The binder covers a patch on the archaeal formylmethanofuran dehydrogenase subunit E domain-containing protein, where a glycine-rich loop bearing a histidine meets a stretch of arginines and prolines and an acidic loop between two helices. It is a 76-residue minibinder that makes most of its contacts through its third helix.

Target sequence: MMNMVSNPKPRAWSQELYERAVEFHGHGGPFMVIGLRMGLYSLERLDAKGWFDMRCRAMVRWRPPDSCVIDGLQVSTGCTTGKHNLEVEEGEGVAAEFRKGEDSLVLRLREEVLLRVRETLSEEDGGGVEELMRWLREAPVDQLFEAA

Starting binder: MSKEEKEAKEYEEAMEKLIEKLGGEDPYSEEAVEEYEELLEEFKKRYPESEDFPALRMFINEIKYQAREYQKEKNR

Here is the predicted structure of the unmutated complex.
Amino acid sequence: MMNMVSNPKPRAWSQELYERAVEFHGHGGPFMVIGLRMGLYSLERLDAKGWFDMRCRAMVRWRPPDSCVIDGLQVSTGCTTGKHNLEVEEGEGVAAEFRKGEDSLVLRLREEVLLRVRETLSEEDGGGVEELMRWLREAPVDQLFEAA
Amino acid sequence: MSKEEKEAKEYEEAMEKLIEKLGGEDPYSEEAVEEYEELLEEFKKRYPESEDFPALRMFINEIKYQAREYQKEKNR
């Protein structure tokens, strides 16, 4: 269990986290990775452990592949529909609101990132997806998301 | 039915058929991937003006990505 006091960072990207997400979701993909990145950053910014000390409201087109973000959010934050601390609203683009007590954070996927993801995934052969997956894992948060 | 409602129903039907095939015996085999591509081509021929099929192509490409990842693991 992570420390409840704000000393070390709660969680960071790991191969083990990614593998748990794939096991839960059934496959890997760019939108699930986006959800993992959003969730991990929210834990850092809110100094949250996840699971029980925060809430998440995802705002996304609720159809695959875009909605795969939701599963990434659930795995990274431990906010789940089953605990009623993850909710989903239909919306354009990809965004999520996170709350811990009185603190809140809204993250929105930058439009240029969403465009790049959709363009790469729309190519008939899908050959660029491996590089896209690496980029989404490794890019600085401020290149991927706008924060408020 | 509006054009937008008709296209949404067509997308949902294609996704349901894709999900059914993914629940089969070997959903990441080369044979399965070919079936997913045939499904996409069939719906594209039937509904050539659908604006929702980019989403179906994108999802199939995620599945193909995962199939390639499993193939890499088998070859290690």

Every structure here, and every verdict on binding, is computed rather than measured. Each round changes binder residues in the template, the best design so far.

## Round 1

Does changing alanine 55 to serine and arginine 68 to glutamine tighten or loosen binding? Ala55 grazes target Pro64 and Pro65; Arg68 hydrogen-bonds to the target's Gly126 backbone and forms a salt bridge with its Glu130.

Neither: predicted binding is about the same, and the template stays. Ser55 hydrogen-bonds to target Arg61, while Gln68 finds no lasting partner. Binder Lys72 takes over the salt bridge, which may compensate.

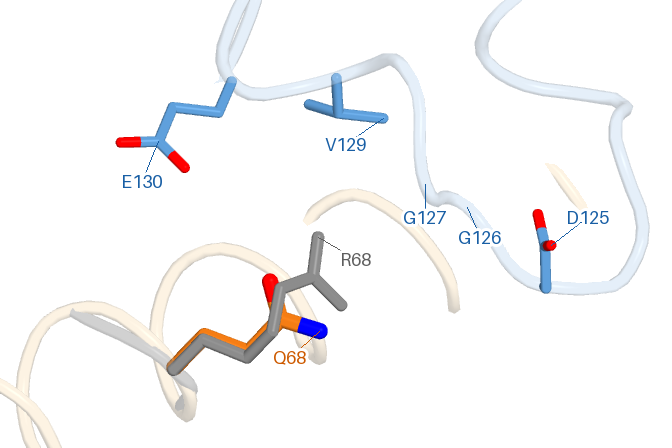
Arginine 68 to glutamine near target Gly126 and Glu130, with the old side chain gray, the new one orange and target residues blue. These views use one predicted model apiece and draw its polar contacts as dashes; the text follows the consensus of the predictions, so the two can differ.

## Round 2

Is binding diminished by changing arginine 57 to glutamine and glutamate 62 to isoleucine? Arg57 lies against target Ser122 and Glu124, bonding to the latter's backbone. Glu62 hydrogen-bonds to target His27 and touches Gly29, Pro30 and Leu121.

Yes, the prediction falls sharply, leaving no reliable bound structure. Isoleucine's side chain cannot hydrogen-bond, but either change could be responsible.

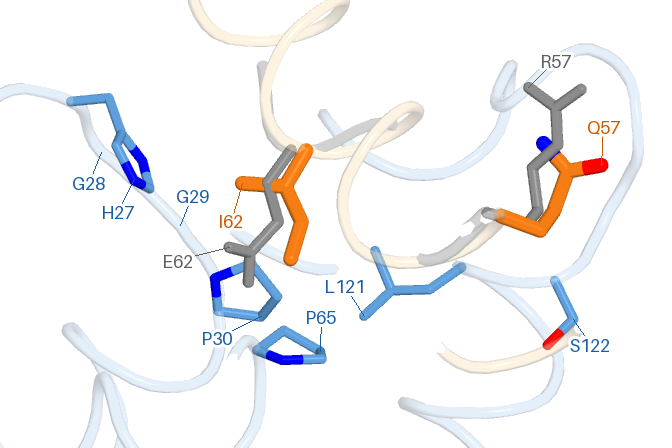
Arginine 57 to glutamine and glutamate 62 to isoleucine, near target His27, Leu121 and Ser122.

## Round 3

Does the binder attach better after changing tyrosine 11 to glutamate and methionine 58 to leucine? Tyr11 rests on target Arg63 and bonds to the Pro64 backbone; Met58 nestles among target Pro65, Arg118 and Leu121.

No, it is predicted to attach far less well, with no dependable placement. Losing the aromatic ring may matter, as may replacing a flexible chain with a branched one.

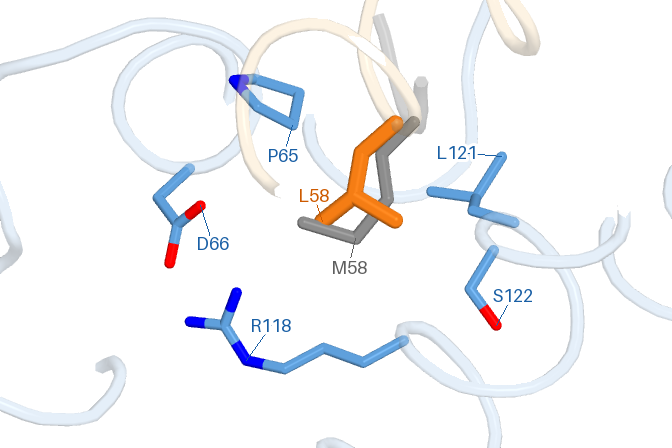
Methionine 58 to leucine, near target Pro65, Arg118 and Leu121.

## Round 4

Is the hold tighter or looser with aspartate 52 to glutamine and asparagine 61 to aspartate? Asp52 pairs with target Arg61 and Arg63; Asn61 bonds to the target backbone at Leu121 and Glu123.

The computed hold is much looser, its geometry uncertain. Both changes plausibly hurt: glutamine lacks the charge for salt bridges, and aspartate trades a hydrogen-bond donor for negative charge beside an acidic loop.

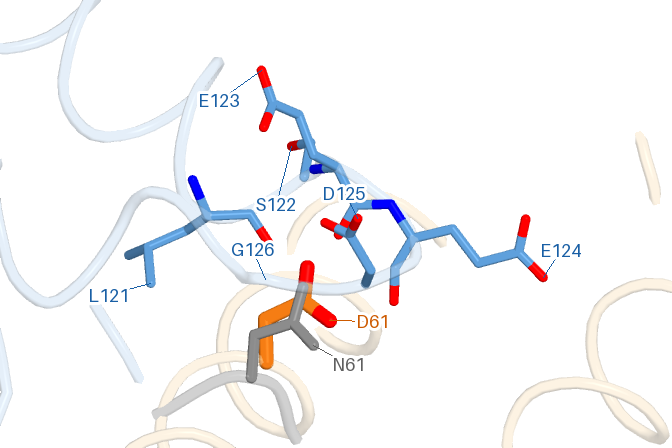
Asparagine 61 to aspartate, overlaid on the template's pose near target Leu121 and Glu123.

## Round 5

Does binding weaken with phenylalanine 59 to tyrosine and glutamine 66 to aspartate? Phe59 touches target His27, Pro64 and Pro65; Gln66 touches target His27 and bonds to the Gly28 backbone.

Yes, predicted binding weakens. Both replacements keep those contacts, and Tyr59 adds a hydrogen bond to His27. However, binder Tyr65 leaves target Gly28, and binder Lys72 replaces Arg68 opposite target Glu130. Round 1 tolerates similar shifts, so the contacts do not explain the decline.

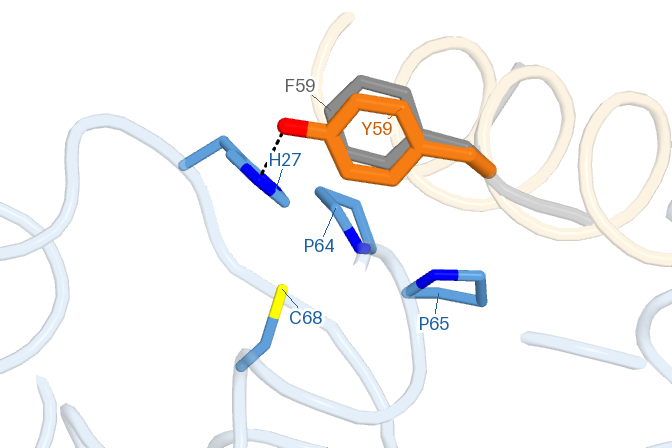
Phenylalanine 59 to tyrosine, near target His27, Pro64 and Pro65.

## Round 6

Does attachment improve with glutamine 66 to aspartate and tyrosine 70 to phenylalanine? Gln66 engages target His27 and Gly28, while Tyr70 only brushes target Val22.

No, modelled attachment is far poorer, and no trustworthy complex emerges. Two setbacks now share Asp66, suggesting that a short, charged side chain suits this loop poorly, though it is never tested alone.

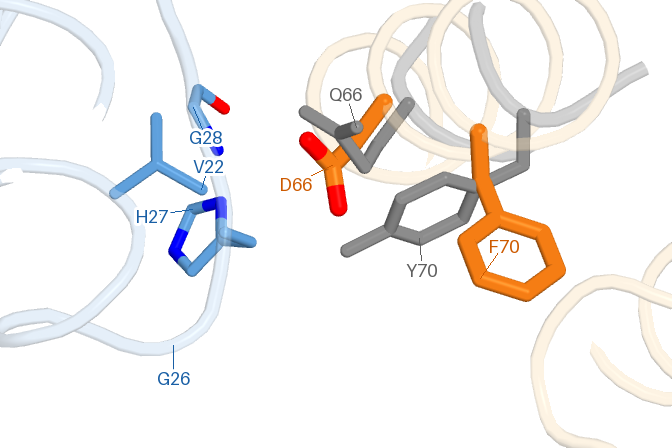
Glutamine 66 to aspartate and tyrosine 70 to phenylalanine, near target Val22, His27 and Gly28.

## Round 7

Would you expect tighter or looser binding from tyrosine 11 to leucine and tyrosine 65 to asparagine? Tyr11 meets target Arg63 and Pro64; Tyr65 spans target Gly28, Val129, Glu130 and Met133.

Far looser, says the prediction, which cannot place the binder securely. Small, polar asparagine probably covers valine and methionine poorly, although losing Tyr11 may contribute.

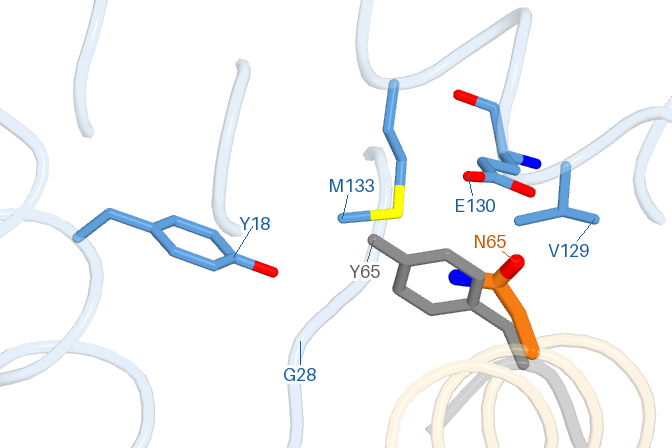
Tyrosine 65 to asparagine, near target Gly28, Val129 and Met133.

## Round 8

Is binding reduced by arginine 57 to valine and methionine 58 to leucine? Arg57 contacts target Ser122 and Glu124; Met58 contacts target Pro65, Arg118 and Leu121.

Yes, computed binding drops steeply, with no clear docking position. Valine has little reach and favors helices less than arginine, and Leu58 again falls under suspicion.

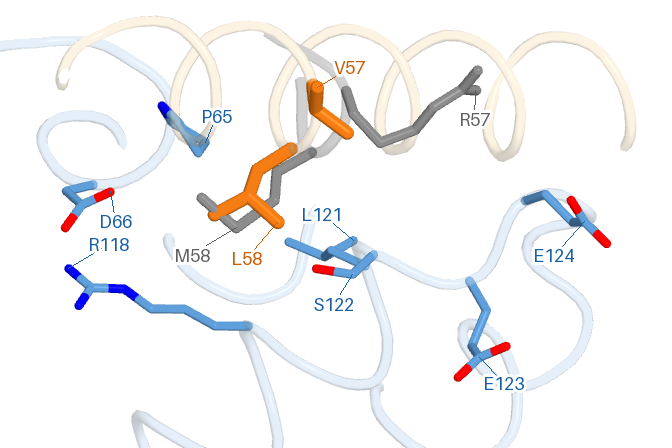
Arginine 57 to valine and methionine 58 to leucine, near target Pro65, Leu121 and Glu124.

## Round 9

Does the binder hold on better with tyrosine 11 to phenylalanine and isoleucine 63 to threonine? Tyr11 lies on target Arg63 and bonds to the Pro64 backbone; Ile63 leans on target His27.

No, its predicted hold is much worse and its placement doubtful. Losing the tyrosine hydroxyl, or some nonpolar cover for the histidine, could account for this.

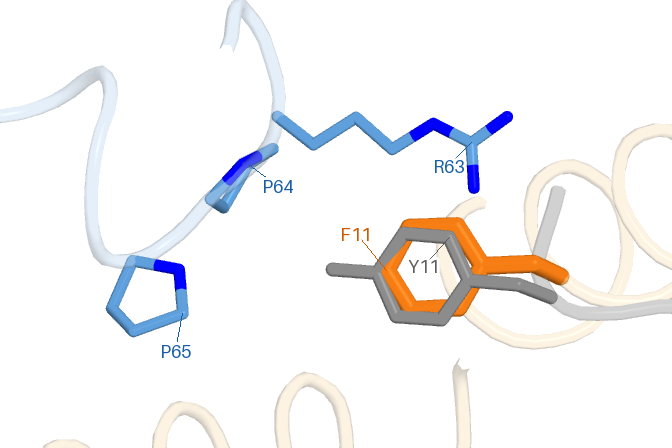
Tyrosine 11 to phenylalanine, near target Arg63 and Pro64.

## Round 10

Which way does binding move with lysine 64 to glutamine and lysine 72 to arginine? Lys64 skims target Glu124 and Asp125; Lys72 scarcely reaches target Glu130.

It is predicted to loosen greatly, without a credible bound arrangement. Such light contacts do not explain this, though positive charge near the acidic loop may matter.

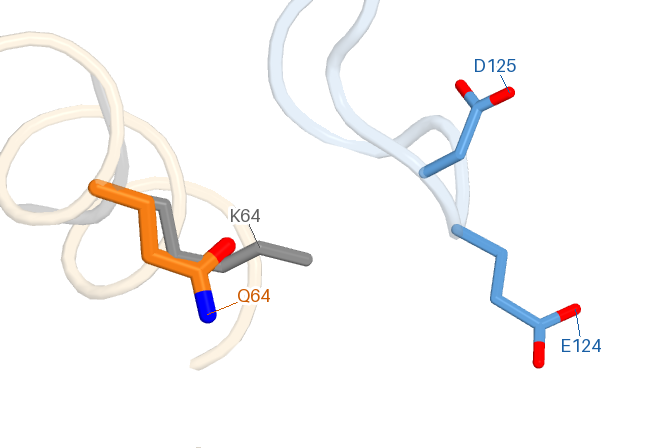
Lysine 64 to glutamine, near target Glu124 and Asp125.

## Round 11

Is binding diminished by tyrosine 28 to phenylalanine and glutamate 51 to aspartate? Tyr28, in a binder loop, bonds to the target's Gly26 backbone; Glu51 has no consistent target partner.

No, predicted binding is enhanced, and both changes enter the template. Phe28 settles against target His27, Asp51 has no stable contact, and binder Asp52 loses its bridge to target Arg61. The ring packing may explain the gain, but the two changes cannot be separated.

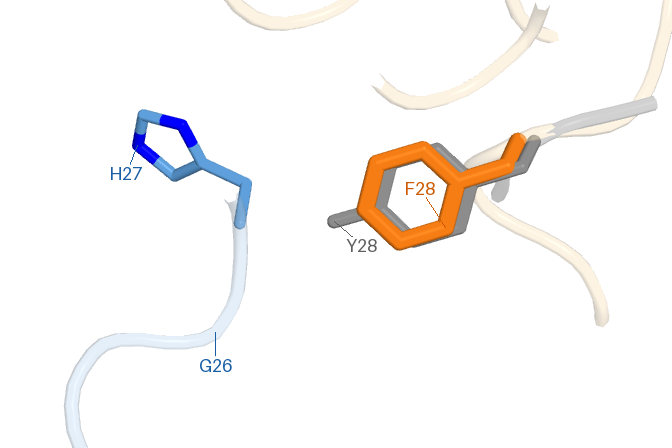
Tyrosine 28 to phenylalanine, near target Gly26 and His27.

## Round 12

Does the new template attach better with alanine 55 to histidine and glutamate 62 to lysine? Ala55 lightly touches target Arg63, Pro64 and Pro65; Glu62 sits against target His27, Gly29, Pro30 and Leu121.

No, computed attachment is far weaker, and the complex is unresolved. Histidine may crowd a small space, and lysine reverses a charge near the start of a target helix, where negative charge is generally favored.

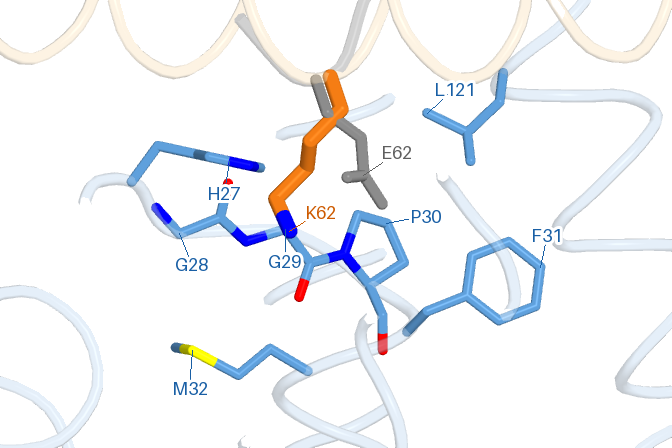
Glutamate 62 to lysine, overlaid on the template's pose near target His27, Pro30 and Phe31.

## Round 13

Is binding tighter or looser after arginine 57 to histidine and lysine 64 to asparagine? Arg57 engages target Ser122 and Glu124; Lys64 just reaches target Glu124 and Asp125.

Much looser in the prediction, with no convincing fit. Both changes shorten side chains and remove positive charge beside the acidic loop, a possible cause.

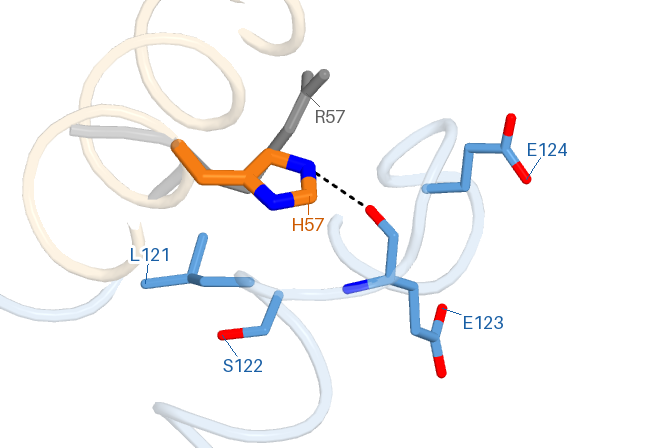
Arginine 57 to histidine, near target Ser122 and Glu124.

## Round 14

Does binding decline with glutamine 66 to histidine and arginine 68 to tyrosine? Gln66 meets target His27 and Gly28; Arg68 holds target Gly126 and Glu130.

Yes, modelled binding declines. His66 preserves glutamine's contacts, but Tyr68 makes none that persist. Binder Phe28 and Glu62 slip off target His27, and binder Tyr65 off target Gly28. These losses may outweigh fresh contacts, including a bond from Glu62 to the target's Phe31 backbone.

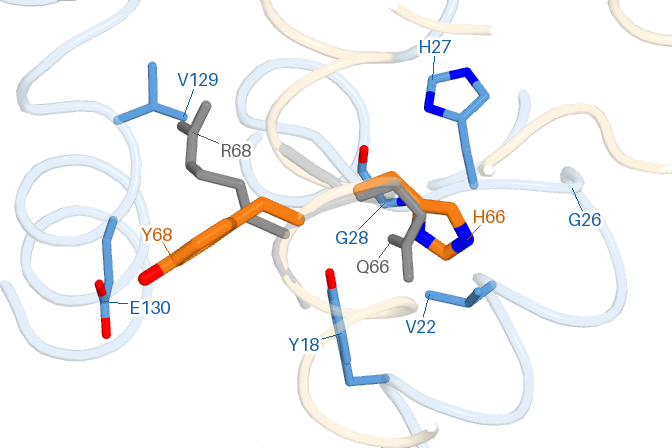
Glutamine 66 to histidine and arginine 68 to tyrosine, near target His27, Gly28 and Glu130.

## Round 15

Is attachment better after tyrosine 11 to tryptophan and arginine 57 to tryptophan? Tyr11 contacts target Arg63 and Pro64; Arg57 contacts target Ser122 and Glu124.

No, it is predicted to be worse. Trp11 stays on Arg63 but loses the Pro64 hydrogen bond, while Trp57 keeps arginine's packing and bonds to the target backbone at Ser122 and Glu123 instead of Glu124. Large rings apparently preserve the fit, but the missing bond or charge may carry a cost.

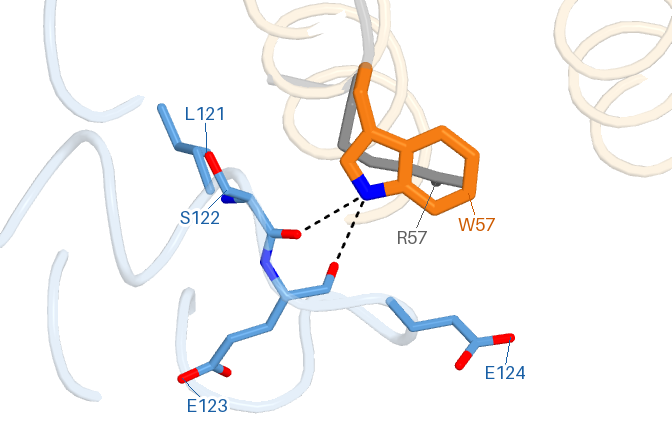
Arginine 57 to tryptophan, near target Ser122, Glu123 and Glu124.

## Round 16

Does the grip tighten or loosen with methionine 58 to leucine and arginine 68 to glutamine? Met58 lies among target Pro65, Arg118 and Leu121; Arg68 reaches target Gly126 and Glu130.

The computed grip loosens drastically, leaving the binder's position uncertain. Since Gln68 is tolerated in round 1, albeit in different company, leucine is the likelier cause.

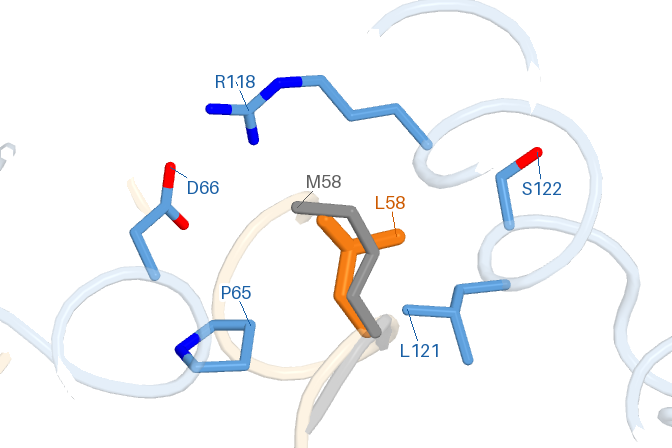
Methionine 58 to leucine, beside target Pro65, Arg118 and Leu121.

## Round 17

Is binding lessened by tyrosine 11 to threonine and methionine 58 to valine? Tyr11 touches target Arg63 and Pro64; Met58 touches target Pro65, Arg118 and Leu121.

Yes, predicted binding is far weaker, with no reliable structure to inspect. Both replacements are short and branched, and probably cannot reach as far across the interface.

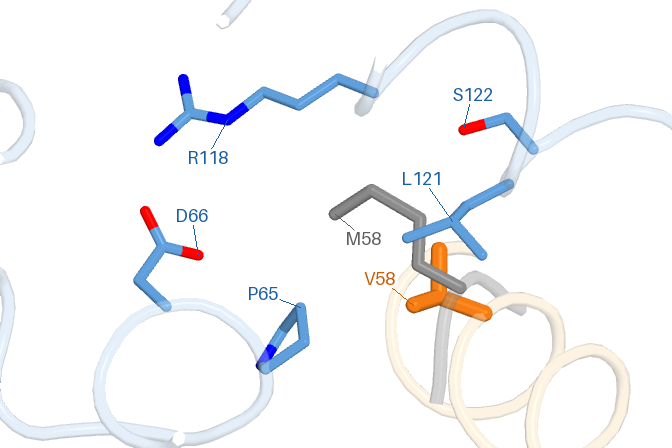
Methionine 58 to valine, near target Pro65, Arg118 and Leu121.

## Round 18

Does the binder attach better with proline 54 to glutamine and phenylalanine 59 to tyrosine? Pro54 grazes target Ser122; Phe59 rests on target Pro64 and Pro65.

Yes, it is predicted to attach far better, and both changes are kept. Gln54 hydrogen-bonds to Ser122, while Tyr59 retains the prolines and adds packing and a hydrogen bond with target His27. Binder Asp51 now bridges target Arg61 and Arg63, and binder Glu62 bonds to the target's Phe31 backbone. Meanwhile, binder Tyr11 loses its bond to target Pro64, and binder Arg57 leaves target Glu124.

Tyr59 makes the same bond in round 5 without an overall gain, so any benefit probably depends on its companions. Removing proline may also let the helix settle differently.

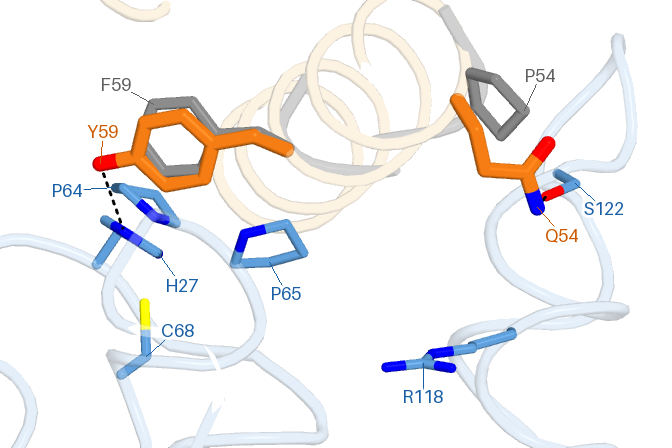
Proline 54 to glutamine and phenylalanine 59 to tyrosine, near target His27, Pro64, Pro65 and Ser122.

## What does this target want?

The best design comes from round 18. It carries Phe28, Asp51, Gln54 and Tyr59, and is predicted to bind far better than the starting binder.

Final sequence: MSKEEKEAKEYEEAMEKLIEKLGGEDPFSEEAVEEYEELLEEFKKRYPESDDFQALRMYINEIKYQAREYQKEKNR

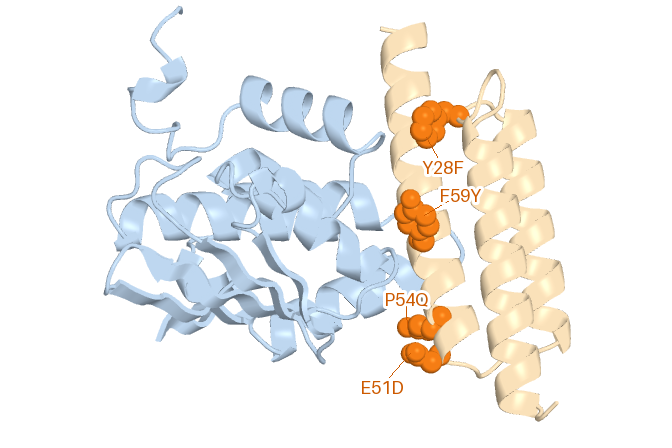
The final complex, with the target pale blue, the binder pale orange and side chains that differ from the start as orange spheres.

The predictions favor a binder helix with flexible, nonpolar Met58 against target Pro65 and Leu121, an aromatic ring at 59 between target His27 and the prolines, and broad Tyr65 over target Val129 and Met133. From the first helix, Tyr11 covers target Arg63.

Around this core they favor hydrogen bonding, from binder Asn61, Glu62 and Gln66 to the target backbone and from binder Gln54 to target Ser122. They also favor complementary charges: aspartates at binder positions 51 and 52 facing the target's arginines, and long, basic side chains at 57, 64 and, less strictly, 68 along its acidic stretch.

Because the changes come in pairs, individual warnings remain inferences. Still, the predictions argue against branching at binder position 58, losing the rings at 11 or 65, placing aspartate at 61 or 66, and making 62 nonpolar or positive.